The target is a DUF5655 domain-containing protein from Nostocales. Its site spans helices, strands and loops, and mixes charged side chains with hydrophobic ones.

Target sequence: MAFTLTNSGWYEQELIEEFTTIVNQSFPEVGRLLKYCSVQLVQSFREQSHVHFVPYIVIYCPNHVFLSVRAQISVFRQVVKYIGLAEVICLNASRLLQDPKSRLKQDNPQLWLELQWIIAESANIQ

The binder is an antibody Fv, numbered sequentially along each chain, and starts as: VH: QVQLQESGAGLVKPSETLSLTCGVAGGSISGYWWSWIRQPPGKGLEWIGEIDDRGTTNYNPSLKSRVTISVDTSKSQFSLKLSSVTAADTAVYYCAREDYDYILDQYFDYWGQGTLVTVSS VL: DIQMTQSPSILSASVGDRVTITCRASQSIDFELAWYQQKPGKAPTLVIYDADRLQSGVPSRFSGTESGTEFTLTISSLQPDDFATYYCQQYDELPYTFGQGTKLEIK

Folding the sequences together gives this model.
């Protein structure tokens, strides 16, 4: 865990809401795609030679919108840079839930449930 | 900085078992999948199989009947055994790490130097 | 198994040239494709992941694109250090499979 004295004002939910608000206001067609998705802020270990936590946005998408959402990656990269984040990733939630190598249910059961929910909601809309 | 190093006999007789060990230094063995990949001289790459820190394995179906991959987390090592070898198994053998968790992709970010194993009488 | 077909097998080019190497998957693999560079006697090194993302430390003259099941690696202005063999690899499903390679050699 990294700790800095200057980071006390940043909140995970606040950053997710800022990202989503900017997308919805500035890119409304892209914002409609995000309604199918779960937008999360993740801190992860990315560099082997250095221990650091790098916060980034992950957009978890049901399979039927994944390619459409992924196609908007330049928009998402622009927005994350504007709010001070370095990276955004789009992941196929339907495939992640079906992946036998996944540790998601064990390691993050709340996210696992969230992804099950967006898949179920997507099936109802179709 | 993670470093991977293959070790084992460079010459194996036909019908015997090829055995290699990959040592992992400079990082944790947990939280990753560890693969064996081979390359016959002058040819392309073939994925052999993988293992995680729990001992879960996945093998290339083309080799599955002859392959055993194992892990020893206390030694930060994983190993390959390939039984009943023939001249077709002569190749450079690489160990590699794939960075996989529930949010990241499954490409190979670190490779060992490779070790040539020759199958010959 | 997903077959990855690279073209061309051998590409001759001069320093400064723009070169393109193609990889085609036998079925949809979304964006789950990596490109590796391999120099003689060395292990492969990662160049591109997720079809179009540049690995850290790789020069910006390298780029990747995708269209359907066709993926490309482009080097915009070829440098002497870029002469090597290039492999694509899909990681959409097991077994992970590689293209047969493209040798990029000096003209």
């Amino acid at each position: 865990m990294a700790f800095t004295l200057t980071n006390s004002g940043w909140y995970e939910q606040e950053l997710i809401e800022e990202f989503t608000t900017i997308v919805n206001q500035s890119f409304p067609e892209v914002g409609r795609l995000l309604k199918y998705c779960s937008v999360q802020l993740v801190q992860s270990f990315r560099e082997q030679s250095h221990v650091h936590f790098v916060p980034y946005i992950v957009i978890y998408c049901p399979n039927h919108v994944f390619l459409s959402v992924r196609a908007q990656i330049s928009v998402f990269r622009q927005v994350v840079k504007y709010i001070g984040l370095a990276e955004v990733i789009c992941l196929n939630a339907s495939r992640l839930l079906q992946d036998p190598k996944s540790r998601l249910k064990q390691d993050n059961p709340q996210l696992w449930l969230e992804l099950q929910w967006i898949i179920a909601e997507s099936a109802n809309i179709q | 900085q993670v470093q991977l190093q293959e070790s084992g006999a460079g010459l194996v007789k036909p019908s015997e078992t090829l055995s290699l060990t990959c040592g992992v230094a400079g990082g944790s063995i947990s939280g990753y999948w560890w693969s064996w990949i081979r390359q016959p001289p002058g040819k392309g790459l073939e994925w052999i199989g993988e293992i995680d820190d729990r001992g879960t394995t996945n093998y290339n179906p083309s080799l599955k009947s002859r392959v055993t991959i194992s892990v020893d987390t206390s030694k930060s090592q994983f190993s390959l055994k390939l039984s009943s070898v023939t001249a077709a198994d002569t190749a450079v053998y690489y160990c590699a790490r794939e960075d996989y968790d529930y949010i990241l992709d499954q490409y190979f970010d670190y490779w060992g130097q490779g070790t040539l194993v020759t199958v010959s009488s | 198994d997903i077959q990855m077909t690279q073209s061309p097998s051998i590409l001759s080019a001069s320093v400064g040239d723009r070169v393109t190497i193609t990889c085609r998957a036998s079925q949809s693999i979304d964006f789950e494709l990596a490109w590796y560079q391999q120099k003689p006697g060395k292990a492969p090194t990662l160049v591109i992941y997720d079809a179009d993302r540049l690995q850290s430390g790789v020069p910006s003259r390298f780029s990747g694109t995708e269209s359907g099941t066709e993926f490309t690696l482009t080097i915009s202005s070829l440098q002497p250090d870029d002469f090597a063999t290039y492999y694509c690899q899909q990681y959409d499903e097991l077994p992970y499979t590689f293209g047969q390679g493209t040798k990029l050699e000096i003209k």

All structures and binding effects here are computed estimates that await experimental confirmation.

What does heavy-chain Arg54→Pro do, given that this CDR-H2 arginine rests against target Arg103 despite their like charges? It is predicted to diminish binding. Proline only grazes Arg103, heavy-chain Tyr100 loses its hydrogen bond to target Asp99, and heavy-chain Tyr102 leaves target Asn108. These losses probably outweigh any relief of repulsion.

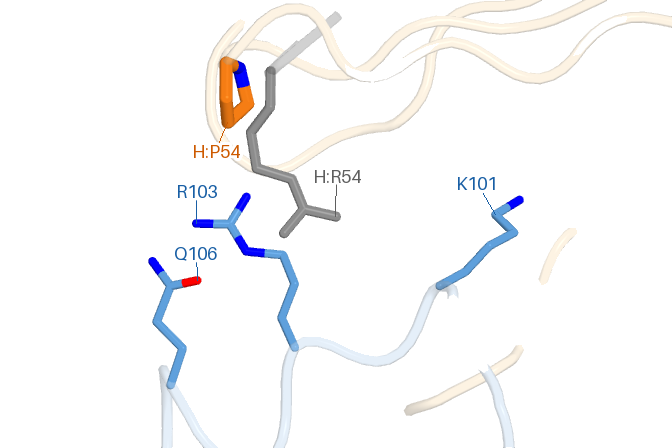
Heavy-chain Arg54→Pro, with the old side chain gray, the new one orange, and target Lys101, Arg103 and Gln106 blue. Dashes in these pictures mark polar contacts in a single prediction; the text follows the consensus of the predictions, so the two can differ.

Heavy-chain Tyr100 in CDR-H3 hydrogen-bonds to target Asp99 and lies against Lys101 and Ser102, while light-chain Pro95 has no stable target contact. How do Tyr100→Thr and Pro95→Thr fare together? The pair brings a predicted loss. Neither threonine engages the target, and the pose shifts: heavy-chain Leu104 meets target Leu96 as heavy-chain Tyr102 leaves target Leu111. Either substitution could be responsible.

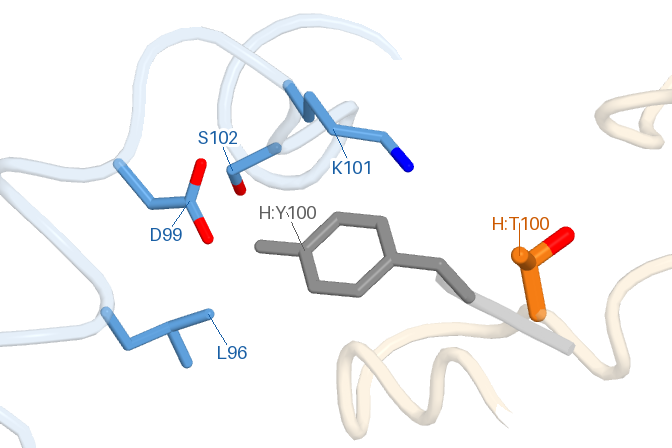
Heavy-chain Tyr100→Thr beside target Leu96, Asp99, Lys101 and Ser102.

What follows from heavy-chain Asp53→Trp, where the aspartate forms a salt bridge with target Arg103? Predicted affinity decreases. Tryptophan finds no lasting partner and the binder moves, suggesting that the charge pair helps position CDR-H2.

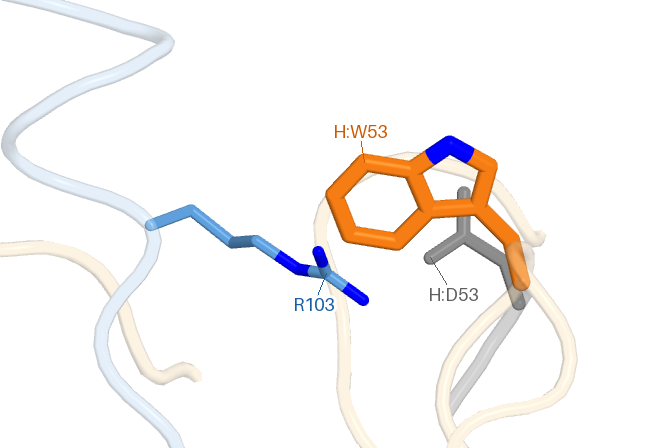
Heavy-chain Asp53→Trp with target Arg103.

What if heavy-chain Tyr100→Trp enlarges the ring that touches target Asp99, Lys101 and Ser102? Predicted binding is about the same, and the incumbent, the best design so far, stays. In a shifted pose, tryptophan holds no target residue and heavy-chain Ile103 leaves target Val42. The tyrosine's contacts therefore seem dispensable.

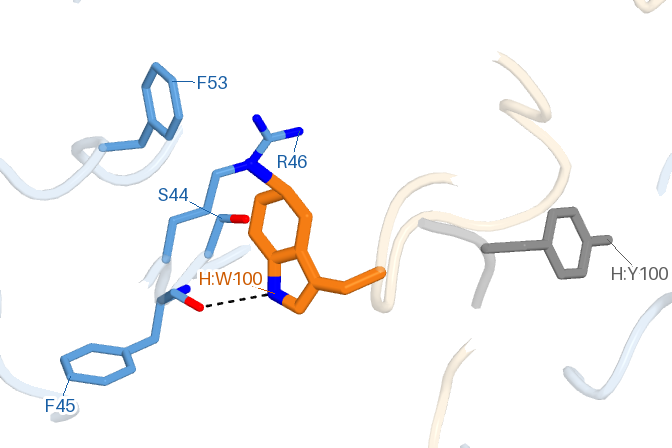
Heavy-chain Tyr100→Trp near target Ser44, Phe45, Arg46 and Phe53, with the old binder laid onto the new pose.

Heavy-chain Ile103 sits against target Val42 and Tyr56. What is the effect of Ile103→Val? The design is about as likely to bind, by the model, and is not kept. Valine loses both contacts and heavy-chain Tyr100 disengages as the pose shifts. Heavy-chain Leu104 settles against target Leu96 and Asp99, which may compensate.

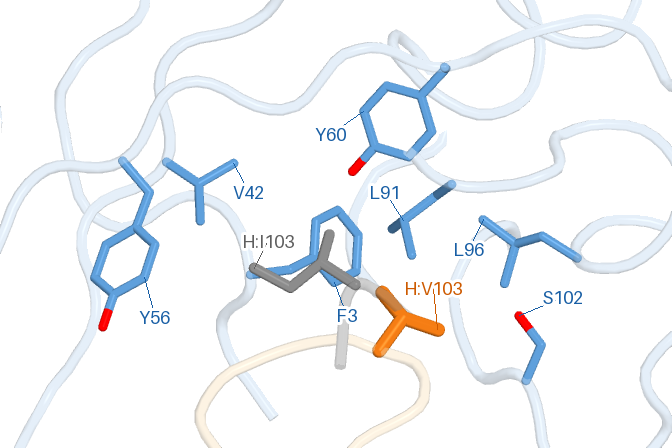
Heavy-chain Ile103→Val among target residues including Val42, Tyr56 and Leu96.

Light-chain Asp92 in CDR-L3 holds target Arg95 through a salt bridge and a backbone hydrogen bond. How does Asp92→Tyr fare? It gives a large predicted gain and becomes the incumbent. The backbone bond survives, and tyrosine now lies against Arg95. An aromatic face can pair well with arginine's flat, charged end, and may suit this spot better than a carboxylate.

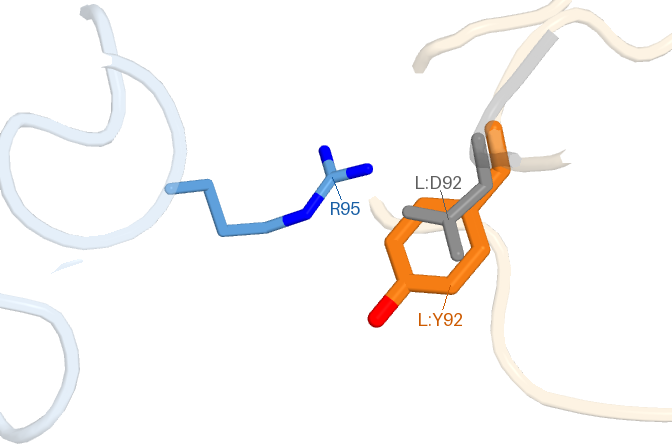
Light-chain Asp92→Tyr with target Arg95.

What happens with heavy-chain Trp33→Glu, replacing a CDR-H1 ring that leans on target Lys101? Predicted affinity decreases sharply. In a shifted pose, glutamate touches target Leu67 and pairs with Arg95 rather than Lys101. Heavy-chain Tyr102 leaves target Leu104, and light-chain Arg53 loses a salt bridge to target Glu87. The ring probably helps seat the whole binder.

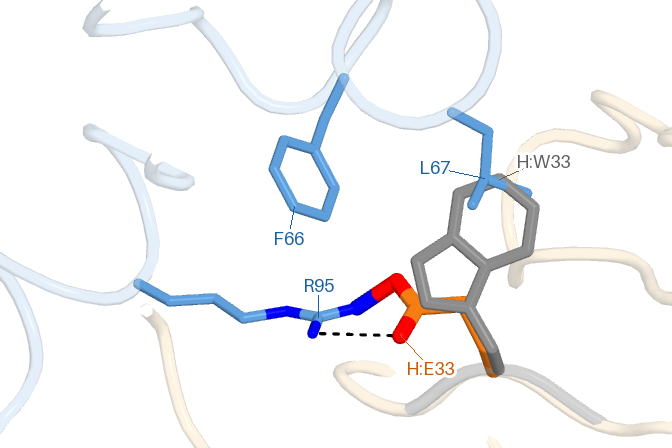
Heavy-chain Trp33→Glu near target Phe66, Leu67 and Arg95, with the old binder laid onto the new pose.

Heavy-chain Gly31 brushes target Arg103, and light-chain Tyr92 rests on target Arg95. What comes of Gly31→Ala with Tyr92→Gly? The design is less likely to bind, by the model. Alanine has no stable contact, and glycine keeps only the backbone bond to Arg95. Target Arg70 gains a salt bridge with light-chain Glu66 but loses its backbone hydrogen bond with light-chain Asp50. Removing the ring is a plausible cause, though this trial does not isolate it.

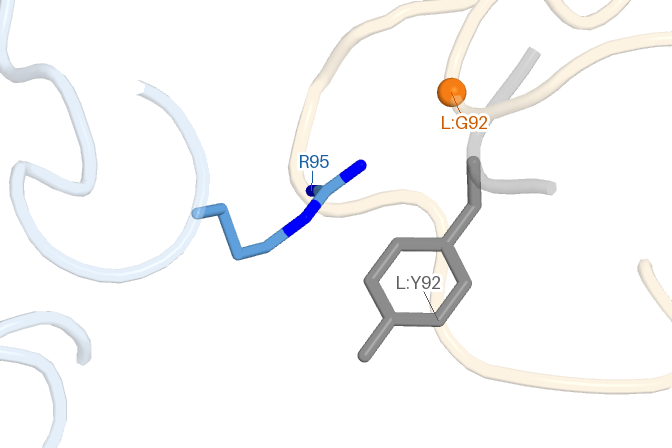
Light-chain Tyr92→Gly with target Arg95.

In the incumbent, heavy-chain Tyr100 touches only target Ser102, and heavy-chain Tyr107 has no lasting target partner. What do Tyr100→Ser and Tyr107→Asn do? They are predicted to diminish binding. Neither new residue engages the target, and heavy-chain Arg54 comes away from target Arg103. Altered support for CDR-H3 is possible, but the two effects cannot be separated.

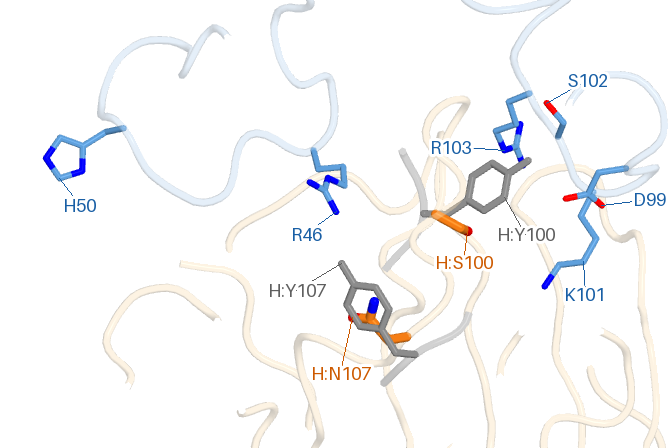
Heavy-chain Tyr100→Ser and Tyr107→Asn with target residues including Arg46, Ser102 and Arg103.

How does heavy-chain Trp33→Tyr compare, changing the ring that meets target Lys101? Predicted affinity is essentially unchanged, and tryptophan stays. Tyrosine rests on the same lysine. Set beside the glutamate result, this suggests that an aromatic surface matters more than its exact size.

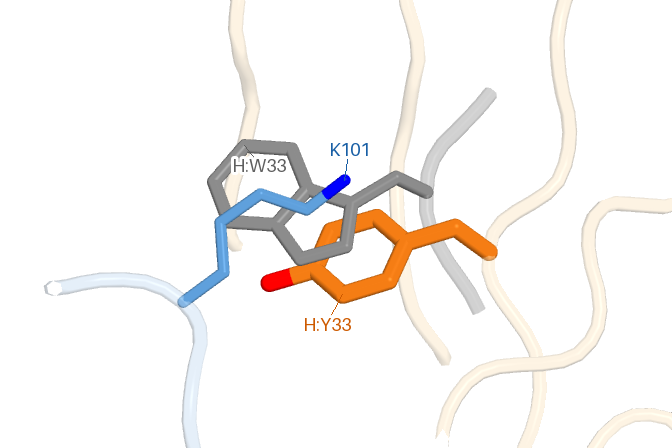
Heavy-chain Trp33→Tyr with target Lys101.

What about light-chain Tyr49→Thr, at a framework position with no stable target contact? It is predicted to boost binding and is carried forward. Threonine makes no stable contact either, but light-chain Arg53 moves away from the like charge of target Arg77 and gives up a hydrogen bond to the backbone of target Val88. The benefit may be indirect, through reduced repulsion.

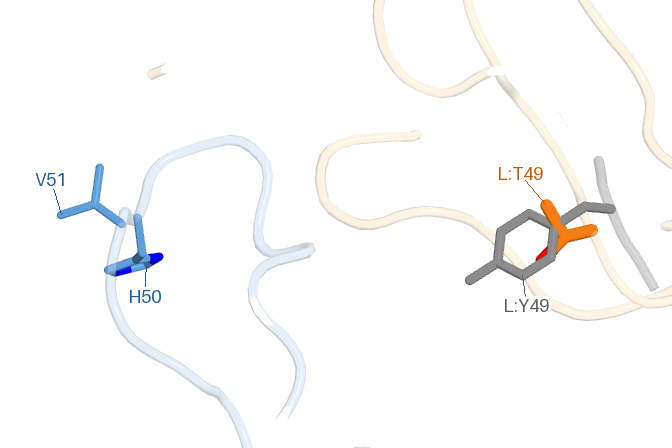
Light-chain Tyr49→Thr near target His50 and Val51.

Light-chain Asp50 in CDR-L2 now has both a salt bridge and a backbone hydrogen bond with target Arg70. What does Asp50→Arg bring? The result is a predicted loss. The new arginine only skims target Arg70, Cys90 and Leu91. Heavy-chain hydrogen bonds appear with target Ser102, Asp99 and Arg46, but apparently cannot offset placing a positive charge beside Arg70.

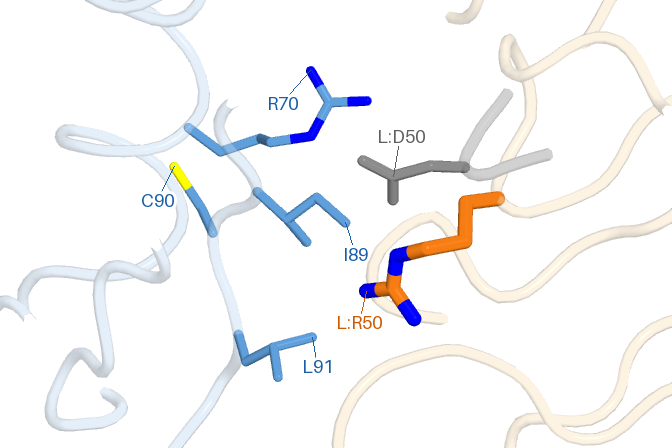
Light-chain Asp50→Arg with target Arg70, Ile89, Cys90 and Leu91.

Light-chain Arg53 pairs with target Glu87 and touches Ile89, while light-chain Asp50 holds target Arg70. How do Asp50→Glu and Arg53→Lys fare together? Predicted affinity decreases, although both charges are preserved. Glutamate keeps the backbone bond and touches Ile89, but lacks the Arg70 salt bridge. Lysine still pairs with Glu87, yet sits near the positive target Arg46. Side-chain geometry seems to matter at one or both positions.

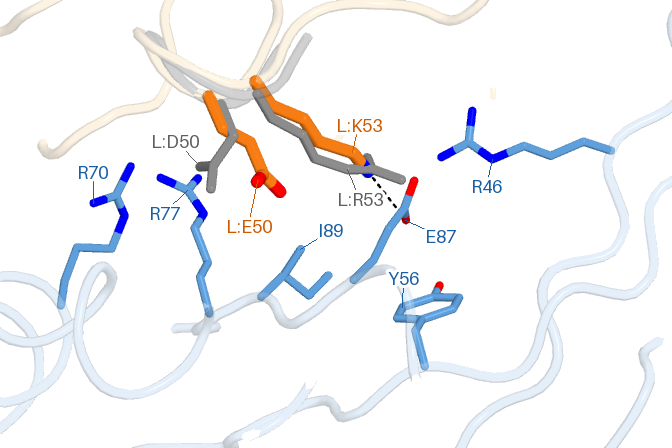
Light-chain Asp50→Glu and Arg53→Lys with target residues including Arg46, Arg70, Glu87 and Ile89.

What is the effect of heavy-chain Asp109→Met, where the aspartate has no regular target contact? There is no clear predicted change, so the incumbent stands. Methionine likewise finds no partner. Heavy-chain Asp99 loses a salt bridge with target Arg46, apparently at little net cost.

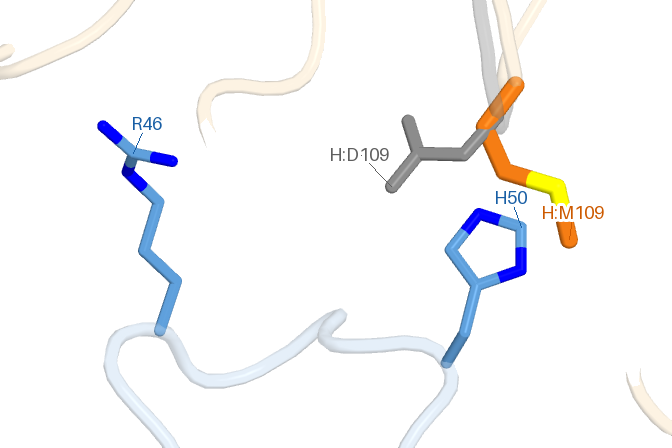
Heavy-chain Asp109→Met near target Arg46 and His50.

Neither heavy-chain Tyr100 nor Tyr107 steadily touches the target in the incumbent. What do Tyr100→Lys and Tyr107→Gly do? Predicted affinity increases, and both are kept. Lysine forms a salt bridge with target Asp99, while glycine has no stable contact. The pose shifts, bringing heavy-chain Val2 against target Gln48 and taking light-chain Arg53 off target Ile89. The new charge pair and a more flexible loop may both help, but neither substitution is tested alone.

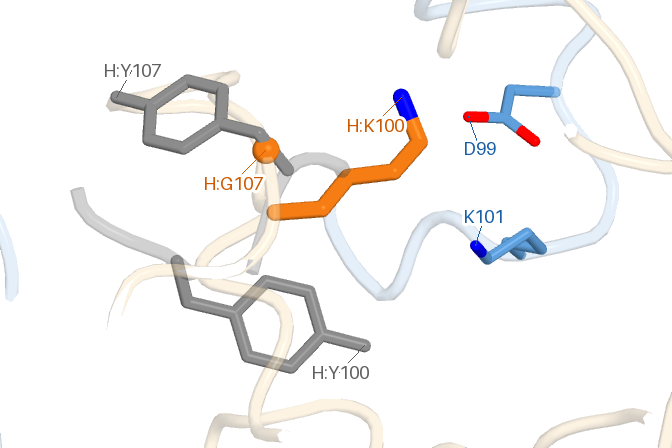
Heavy-chain Tyr100→Lys and Tyr107→Gly near target Asp99 and Lys101, with the old binder laid onto the new pose.

The best design of the series combines light-chain Asp92→Tyr and Tyr49→Thr with heavy-chain Tyr100→Lys and Tyr107→Gly. By the model, it is far more likely to bind than the start, and its interface is predicted with confidence.

Its sequence is: VH: QVQLQESGAGLVKPSETLSLTCGVAGGSISGYWWSWIRQPPGKGLEWIGEIDDRGTTNYNPSLKSRVTISVDTSKSQFSLKLSSVTAADTAVYYCAREDKDYILDQGFDYWGQGTLVTVSS VL: DIQMTQSPSILSASVGDRVTITCRASQSIDFELAWYQQKPGKAPTLVITDADRLQSGVPSRFSGTESGTEFTLTISSLQPDDFATYYCQQYYELPYTFGQGTKLEIK

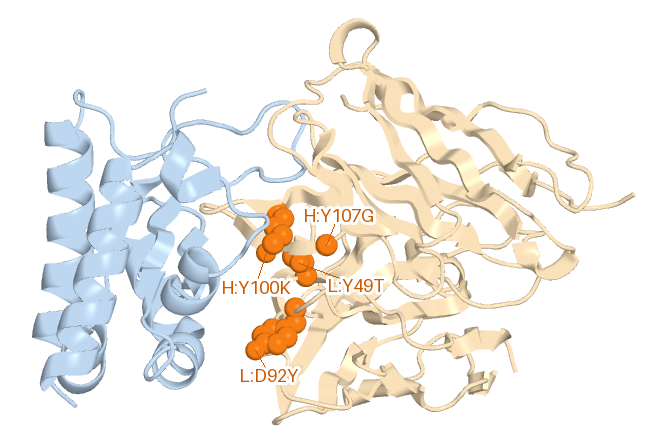
The whole final complex, with the target pale blue, the binder pale orange, and side chains that differ from the start as orange spheres.

Against this target, the predictions favor meeting its basic residues with both aromatic rings and well-placed acids. The rings are light-chain Tyr92 on target Arg95 and either tryptophan or tyrosine at heavy-chain position 33 on target Lys101. The acids are heavy-chain Asp53 at target Arg103 and light-chain Asp50 at target Arg70. The predictions also favor threonine over tyrosine at light-chain position 49, and heavy-chain Lys100 facing target Asp99 when combined with heavy-chain Gly107.

Several untested heavy-chain positions also carry the modelled interface: Glu50 and Glu98 pair with target Lys101, and Tyr102 nestles among target Leu96, Leu104 and Leu111.

In the heavy chain, the predictions argue against glutamate at 33, tryptophan at 53 and proline at 54, and against threonine or serine at 100 in the pairs tried. In the light chain, they argue against a positive charge at 50, and against assuming that same-charge replacements at 50 and 53 together are harmless.